Biochemist: The target is the ascorbate-specific IIB component of a phosphotransferase system from Entomoplasmatales, possibly just one domain.

Target sequence: MKFVAVCGQGLGSSLIIEMSIRDILISMGRDDIEVEHTNLNSFNNGDPSIDAVICGIDLADSIDFENKIVLNNLLDKEEIEEKLSEFFKENAM

Starting antibody Fv: VH: EVQLVESGGGLVQPGGSLRLSCAASGYNIKFEWTHWVRQAPGKGLEWVARVFPKTGSTSYNQKFKGRFTLSVDNSKNTAYLQMNSLRAEDTAVYYCARLDIDWWGQGTLVTVSS VL: DIQMTQSPSSLSASVGDRVTITCRSSQSITYSNGLALLHWYQQKPGKAPKLLIYTTSYLQSGVPSRFSGSGSGTDFTLTISSLQPEDFATYFCSQLYSSPPTFGQGTKVEIK

Predicted complex (target, then binder):
Amino acid sequence: MKFVAVCGQGLGSSLIIEMSIRDILISMGRDDIEVEHTNLNSFNNGDPSIDAVICGIDLADSIDFENKIVLNNLLDKEEIEEKLSEFFKENAM
Amino acid sequence: EVQLVESGGGLVQPGGSLRLSCAASGYNIKFEWTHWVRQAPGKGLEWVARVFPKTGSTSYNQKFKGRFTLSVDNSKNTAYLQMNSLRAEDTAVYYCARLDIDWWGQGTLVTVSS
Amino acid sequence: DIQMTQSPSSLSASVGDRVTITCRSSQSITYSNGLALLHWYQQKPGKAPKLLIYTTSYLQSGVPSRFSGSGSGTDFTLTISSLQPEDFATYFCSQLYSSPPTFGQGTKVEIK
Repeated sequence: MKFVAVCGQGLGSSLIIEMSIRDILISMGRDDIEVEHTNLNSFNNGDPSIDAVICGIDLADSIDFENKIVLNNLLDKEEIEEKLSEFFKENAM
Repeated sequence: EVQLVESGGGLVQPGGSLRLSCAASGYNIKFEWTHWVRQAPGKGLEWVARVFPKTGSTSYNQKFKGRFTLSVDNSKNTAYLQMNSLRAEDTAVYYCARLDIDWWGQGTLVTVSS
Repeated sequence: DIQMTQSPSSLSASVGDRVTITCRSSQSITYSNGLALLHWYQQKPGKAPKLLIYTTSYLQSGVPSRFSGSGSGTDFTLTISSLQPEDFATYFCSQLYSSPPTFGQGTKVEIK
């Protein structure tokens, strides 16, 4: 299972976002979920290996993907955990 | 191929105005931060401002607030830096850059001189 | 604003030398996950800066492995393990942790 963080930031900021999401997933007992990062210009919405996209409110309506986890702040650990938990409940995971 | 090309630099008198352009190709500027960074001759780098074209969100170095204004034309894939009330100390090469300042254009020279 | 102070401001070195440049921030630029948004740029005369290392220690694509970065908190280091002729340039650090992004004053690496 793979989640992809999509943002308008560069290599450094995207890496920080990815590592924060990965750490939270591990703490939730979901180390089975792979996390990657990209920007919208490089995002492949046709990649069948992607199960969900994590993105900010600023890009959500421009990302052509069904399963989106939308955040106000991609670096807010409490928000990330809350939104991931909501997503897991809604999708029986 | 990804490219950023700055233009609009030149010689201007103190108190004058100039608009710089940052024309991007190979990617859509709408979905990324675009920054302006300047370098006075023989000096270090100084961040000027950034814009996120999709939302129009901007952030400015307070040193330049009120004199410099960002705008975008998404249909031309181009960002603009409007510089007003120019001073001799604004003489610099002005660069645009994408993302977390990961990739830079070639720069355009602004000379403010009597 | 977070001030970035580089040391030294300039140095003279020979091909093959190990070169170390330091960058100090006026406050911590490290996120809670232990990563710091500290970048290193190389600039040659008449050219735009080029990203060399992002997030303290990650090499940009195409950058030779003789370049390495390290550090945390407020203290960061760029190392060139064996200086090559093409490495004579000015090096800048920057932080993007807090707005405004700020740059070190630069370190000029010259031929001895």

Where is the site?

Structural biologist: It covers the Gly8 to Gly10 loop, the helix running from Leu11 to Ile24, and patches around Asn41, Leu59 and Lys77. H: and L: mark the antibody's heavy and light chains, each numbered sequentially; unprefixed residues are the target's. All structures and binding effects here are computed, not measured, and may be mistaken.

Biochemist: The first trial combines H:p.Phe52Pro and H:p.Asp102Tyr. What do those residues touch?

Structural biologist: H:Phe52, in CDR-H2, rests against Asp58 and Leu59, while H:Asp102, in CDR-H3, hydrogen-bonds to the Leu11 backbone. The pair is predicted to be severely damaging, and no reliable complex emerges. Losing either the aromatic ring or the carboxylate could be responsible.

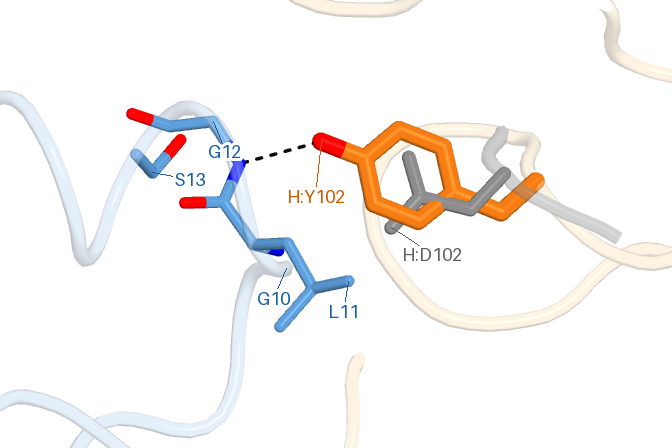
H:p.Asp102Tyr beside Gly10 to Ser13, with the old side chain gray, the new one orange and target residues blue. Each close-up shows one of several predicted models, with close polar atoms joined by dashes; some don't hold up in repeat predictions, and the text doesn't count them.

Biochemist: What about H:p.Phe52Asp with L:p.Tyr31Trp?

Structural biologist: The same phenylalanine changes, along with a CDR-L1 tyrosine lying against Ile16. This ranks far worse than the starting design, with no trustworthy pose. Aspartate might be repelled by Asp58, or tryptophan might be too bulky.

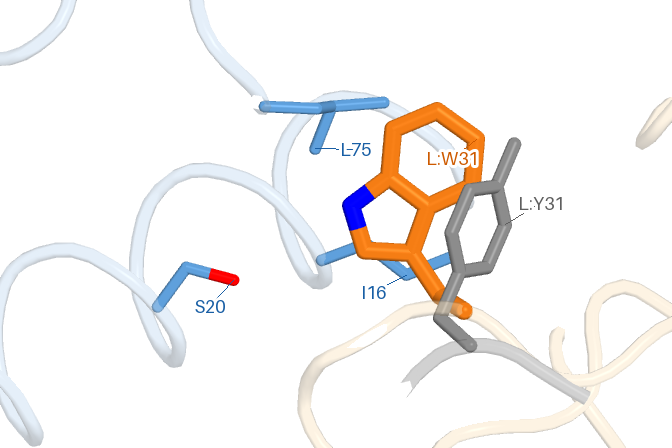
L:p.Tyr31Trp overlaid on the earlier pose, near Ile16, Ser20 and Leu75.

Biochemist: And L:p.Ser32Trp with L:p.Leu35Gln, both in CDR-L1?

Structural biologist: The serine hydrogen-bonds to Lys77, and the leucine touches Ile16 and Met19. The variant is predicted to bind better and becomes the current lead. L:Trp32 spreads across Ser20, Ile24 and Lys77 and hydrogen-bonds to the Leu75 backbone, while L:Gln35 keeps the leucine's partners. The extra buried surface plausibly helps, though neither edit is isolated.

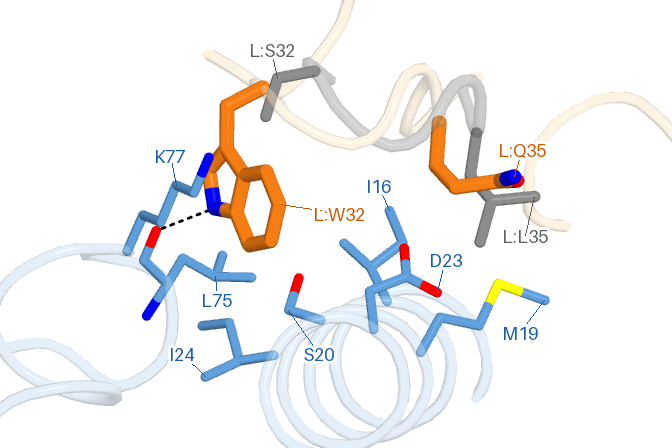
L:p.Ser32Trp and L:p.Leu35Gln with Ile16, Met19, Ser20, Ile24, Leu75 and Lys77.

Biochemist: How do H:p.Leu99Phe and H:p.Asp100Ala fare in CDR-H3?

Structural biologist: H:Leu99 sits against Gln9 and Gly10. H:Asp100 hydrogen-bonds to the Gly10 and Ser13 backbones and the Ser13 side chain. Replacing both is expected to reduce affinity sharply. Both new residues touch Gly10, but those bonds vanish, as does the backbone pairing of H:Trp33 with Gly8. Alanine cannot replace the polar interactions, and phenylalanine may crowd the loop.

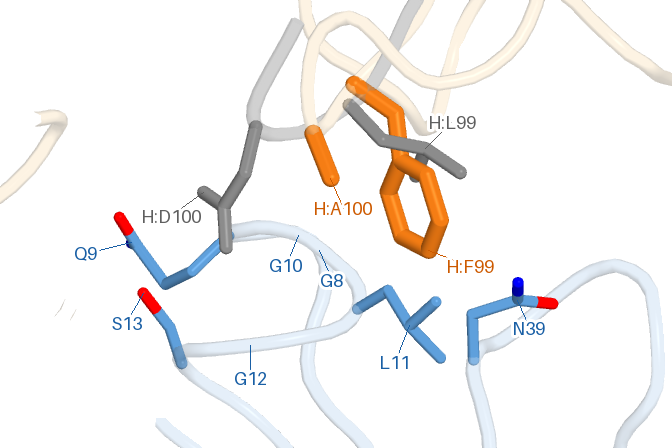
H:p.Leu99Phe and H:p.Asp100Ala beside Gly8 to Ser13 and Asn39.

Biochemist: What does H:p.Asn28Tyr do alone?

Structural biologist: This CDR-H1 residue hydrogen-bonds to Asn41 through its backbone. The edit is predicted to be tolerated, ranking about level, and is not kept. Tyrosine makes the same bond, presumably because it needs no particular side chain.

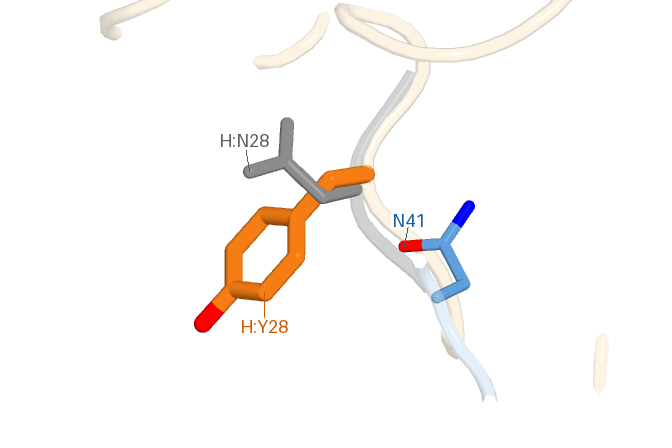
H:p.Asn28Tyr next to Asn41.

Biochemist: Take H:p.Leu99Glu with L:p.Tyr58Thr.

Structural biologist: The leucine contacts Gln9 and Gly10; the tyrosine, in CDR-L2, covers Leu15 and Met19. This scores far below the current lead and cannot be placed confidently. Burying a charge beside the loop could be costly, as could uncovering the hydrophobic helix face.

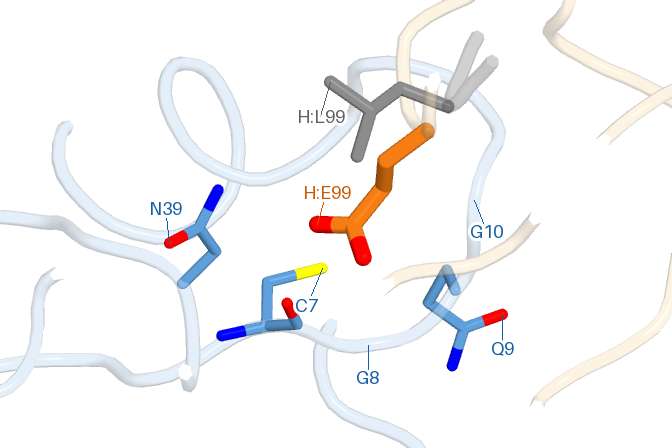
H:p.Leu99Glu near Cys7 to Gly10 and Asn39.

Biochemist: What happens with H:p.Tyr27Thr and L:p.Asn33Asp?

Structural biologist: H:Tyr27 leans on Asn41, and L:Asn33 hydrogen-bonds to Ser20. The combination is predicted to bind much worse. Without a dependable pose, I can only suggest lost aromatic packing or an unwelcome charge near Asp23.

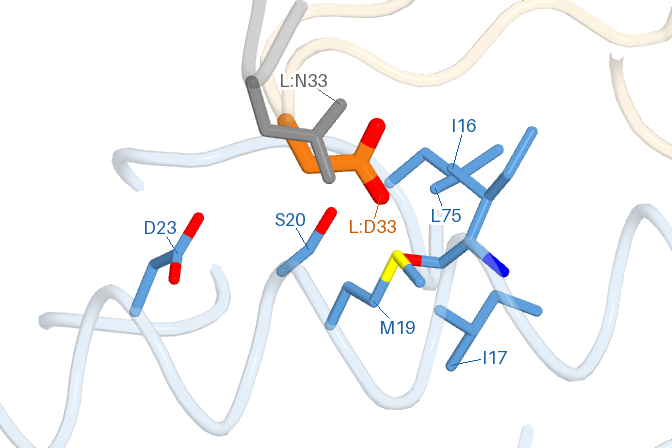
L:p.Asn33Asp overlaid on the earlier pose, near Ile16, Ser20 and Asp23.

Biochemist: Suppose H:p.Asn28Tyr returns alongside H:p.Leu99Gly?

Structural biologist: That alters the Asn41 backbone partner and the leucine against Gln9 and Gly10. The pair is expected to enhance affinity, and both edits enter the current lead. H:Tyr28 keeps its bond, while H:Gly99 only grazes the loop. H:Asp100 trades its Gly10 bond for ones to the Gln9 and Gly12 backbones, and H:Phe52 reaches Gly8. Since the tyrosine alone was neutral, glycine probably drives the gain, perhaps by giving its neighbor room to settle.

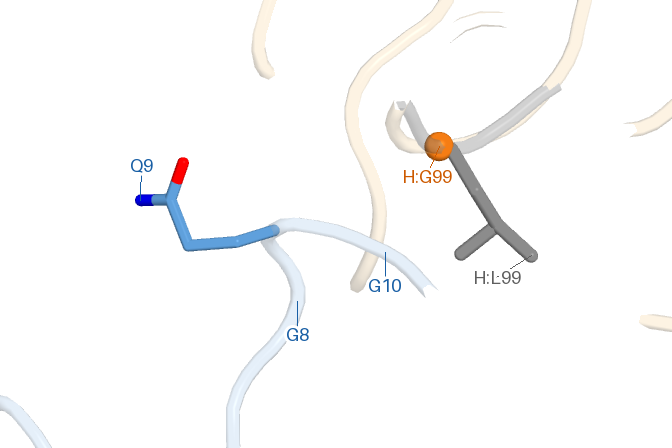
H:p.Leu99Gly beside Gly8, Gln9 and Gly10.

Biochemist: How about H:p.Asp100Asn with L:p.Tyr31Leu?

Structural biologist: The aspartate bonds to Gln9, Gly12 and Ser13, and the tyrosine touches Ile16 and Leu75. The variant ranks far worse, with no convincing placement. Backbone amides at the start of a helix often favor a negative charge, which asparagine lacks, but losing the tyrosine ring could matter too.

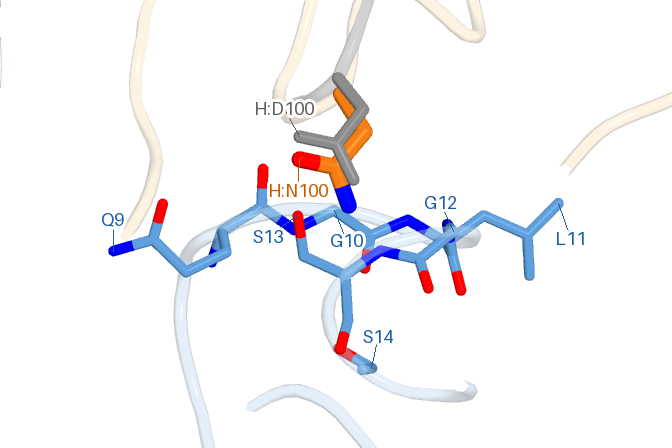
H:p.Asp100Asn overlaid on the earlier pose, beside Gln9 to Ser14.

Biochemist: And L:p.Trp32Ser together with L:p.Gln60His?

Structural biologist: L:Trp32 spans Ser20, Ile24, Leu75 and Lys77, whereas L:Gln60, in CDR-L2, just brushes Leu11. This scores below the current lead. Serine scarcely reaches Lys77, histidine remains peripheral, and L:Asn33 loses its Ser20 bond. Removing the tryptophan is the likelier cause, though histidine may contribute.

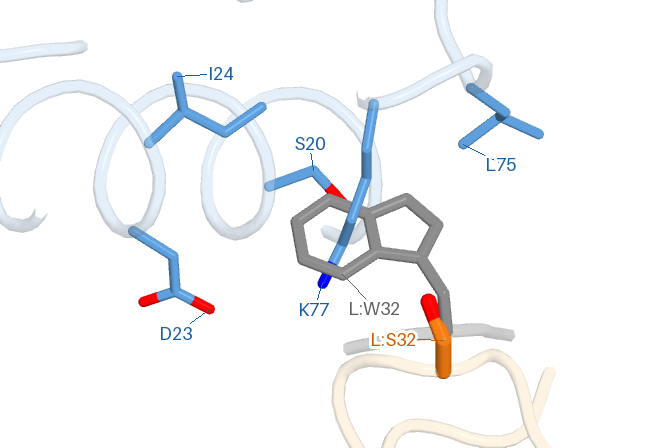
L:p.Trp32Ser with Ser20, Asp23, Ile24, Leu75 and Lys77.

Biochemist: What does the single edit H:p.Asp102Glu change?

Structural biologist: H:Asp102 now both touches Leu11 and hydrogen-bonds to its backbone. The edit is predicted to be advantageous and joins the current lead. Glutamate keeps those contacts and takes over the Gly12 backbone bond from H:Asp100. Its extra methylene probably positions the carboxylate better at the start of the helix.

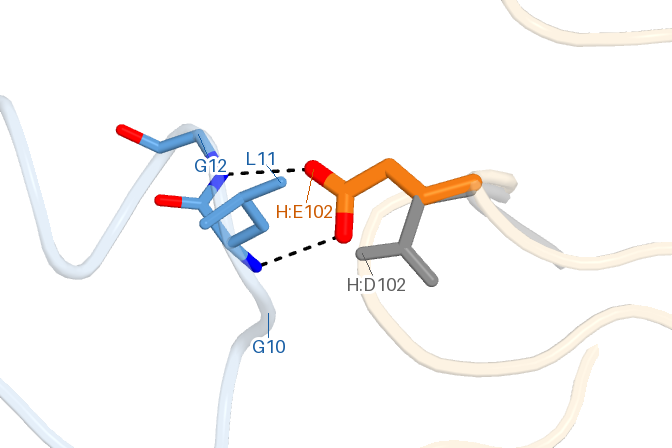
H:p.Asp102Glu beside Gly10, Leu11 and Gly12.

Biochemist: What about H:p.Lys54Ala in CDR-H2?

Structural biologist: The lysine lies against Asp58, hydrogen-bonds to its backbone and forms a salt bridge with Asp61. Trimming it is expected to reduce affinity. Alanine makes no lasting target contact, suggesting that this acidic patch rewards a long, positive side chain.

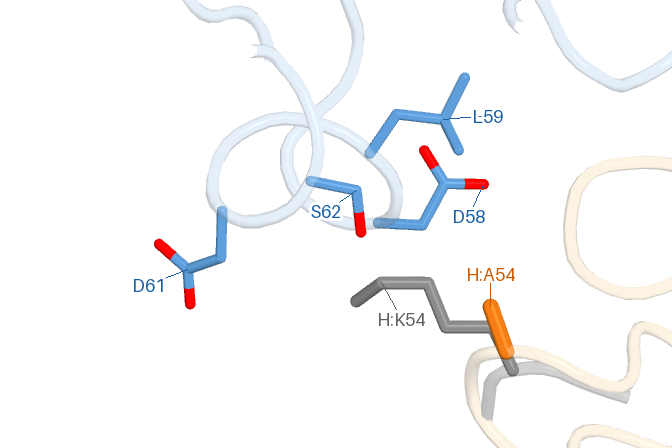
H:p.Lys54Ala near Asp58, Leu59, Asp61 and Ser62.

Biochemist: And L:p.Asn33Asp by itself?

Structural biologist: The asparagine hydrogen-bonds to Ser20. Its replacement is predicted to bind worse. Aspartate preserves the bond but sits close to Asp23, so repulsion between like charges is the likely cost.

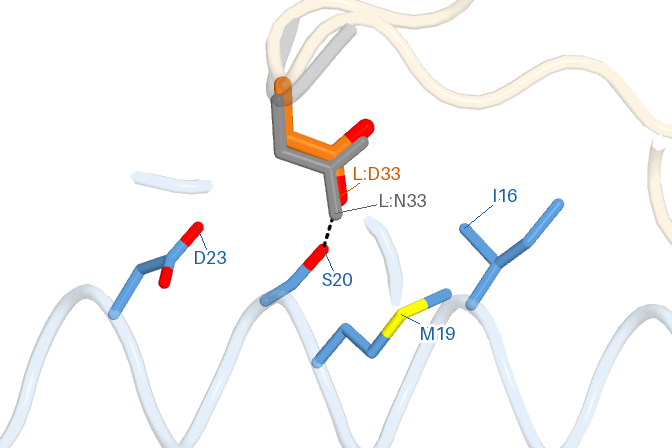
L:p.Asn33Asp with Ile16, Met19, Ser20 and Asp23.

Biochemist: How does the framework edit L:p.Tyr54Phe compare?

Structural biologist: L:Tyr54 nestles against Leu11 and Leu15. The variant ranks about the same, so the current lead stands. Phenylalanine touches both leucines too, implying that the hydroxyl adds little.

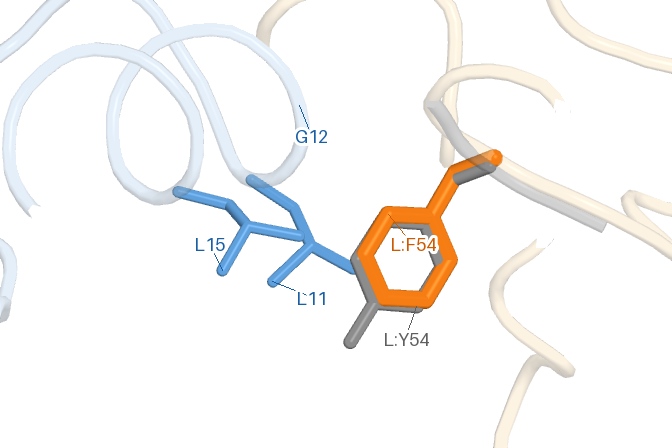
L:p.Tyr54Phe beside Leu11, Gly12 and Leu15.

Biochemist: What about H:p.Asp100Asn paired with L:p.Tyr58Arg?

Structural biologist: The aspartate touches Gly10 and bonds to Gln9 and Ser13, while the tyrosine rests on Leu15. The pair is predicted to be highly damaging. Yet asparagine keeps those contacts and adds bonds to the Gln9 and Gly12 backbones, and arginine still meets Leu15. H:Trp33 loses a hydrogen bond to Gln9, but the contacts hardly explain so large a drop. The lost negative charge or the arginine beside a hydrophobic surface may be responsible.

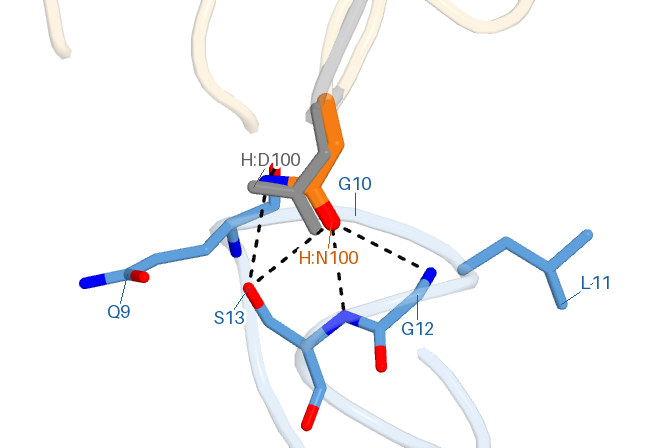
H:p.Asp100Asn beside Gln9 to Ser13.

Biochemist: Which design comes out best overall?

Structural biologist: The one carrying H:p.Asn28Tyr, H:p.Leu99Gly, H:p.Asp102Glu, L:p.Ser32Trp and L:p.Leu35Gln. It scores far above the start, with a confidently predicted interface.

Final sequence: VH: EVQLVESGGGLVQPGGSLRLSCAASGYYIKFEWTHWVRQAPGKGLEWVARVFPKTGSTSYNQKFKGRFTLSVDNSKNTAYLQMNSLRAEDTAVYYCARGDIEWWGQGTLVTVSS VL: DIQMTQSPSSLSASVGDRVTITCRSSQSITYWNGQALLHWYQQKPGKAPKLLIYTTSYLQSGVPSRFSGSGSGTDFTLTISSLQPEDFATYFCSQLYSSPPTFGQGTKVEIK

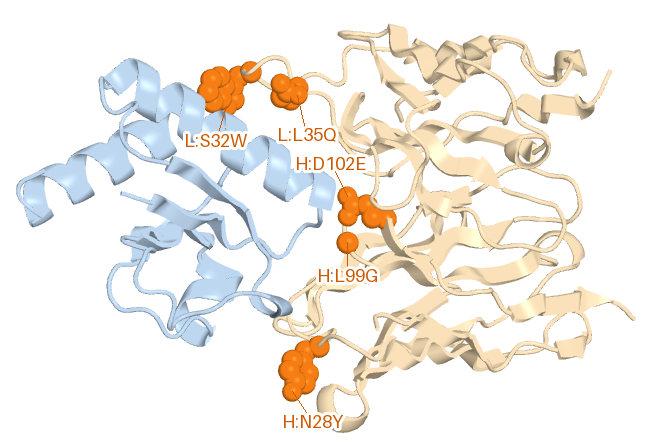
The final complex, with the target pale blue, the binder pale orange and side chains that differ from the start as orange spheres.

Biochemist: So what does this target want from a binder?

Structural biologist: At Gly8 to Ser13, the predictions favor acidic hydrogen-bonding partners with room to settle: H:Asp100 and H:Glu102 beside a small H:Gly99, with H:Trp33 pairing with the Gly8 backbone. Along the helix they favor aromatic packing, from L:Tyr54 and L:Tyr58 around Leu11 and Leu15, through L:Tyr31 on Ile16, to L:Trp32 between Ile24 and Lys77. Ser20 suits a neutral partner, L:Asn33, and Asp58 and Asp61 suit a positive one, H:Lys54. H:Phe52 and H:Phe31 cover Leu59. There is some latitude at H:28, and phenylalanine serves at L:54.

The clearest things to avoid are a negative charge near Asp23 and truncating H:Lys54. Replacing H:Asp100, H:Phe52, H:Tyr27, L:Tyr31 or L:Tyr58, shrinking L:Trp32, or putting bulk or charge at H:99 also looks unfavorable, though those predictions all come from paired edits.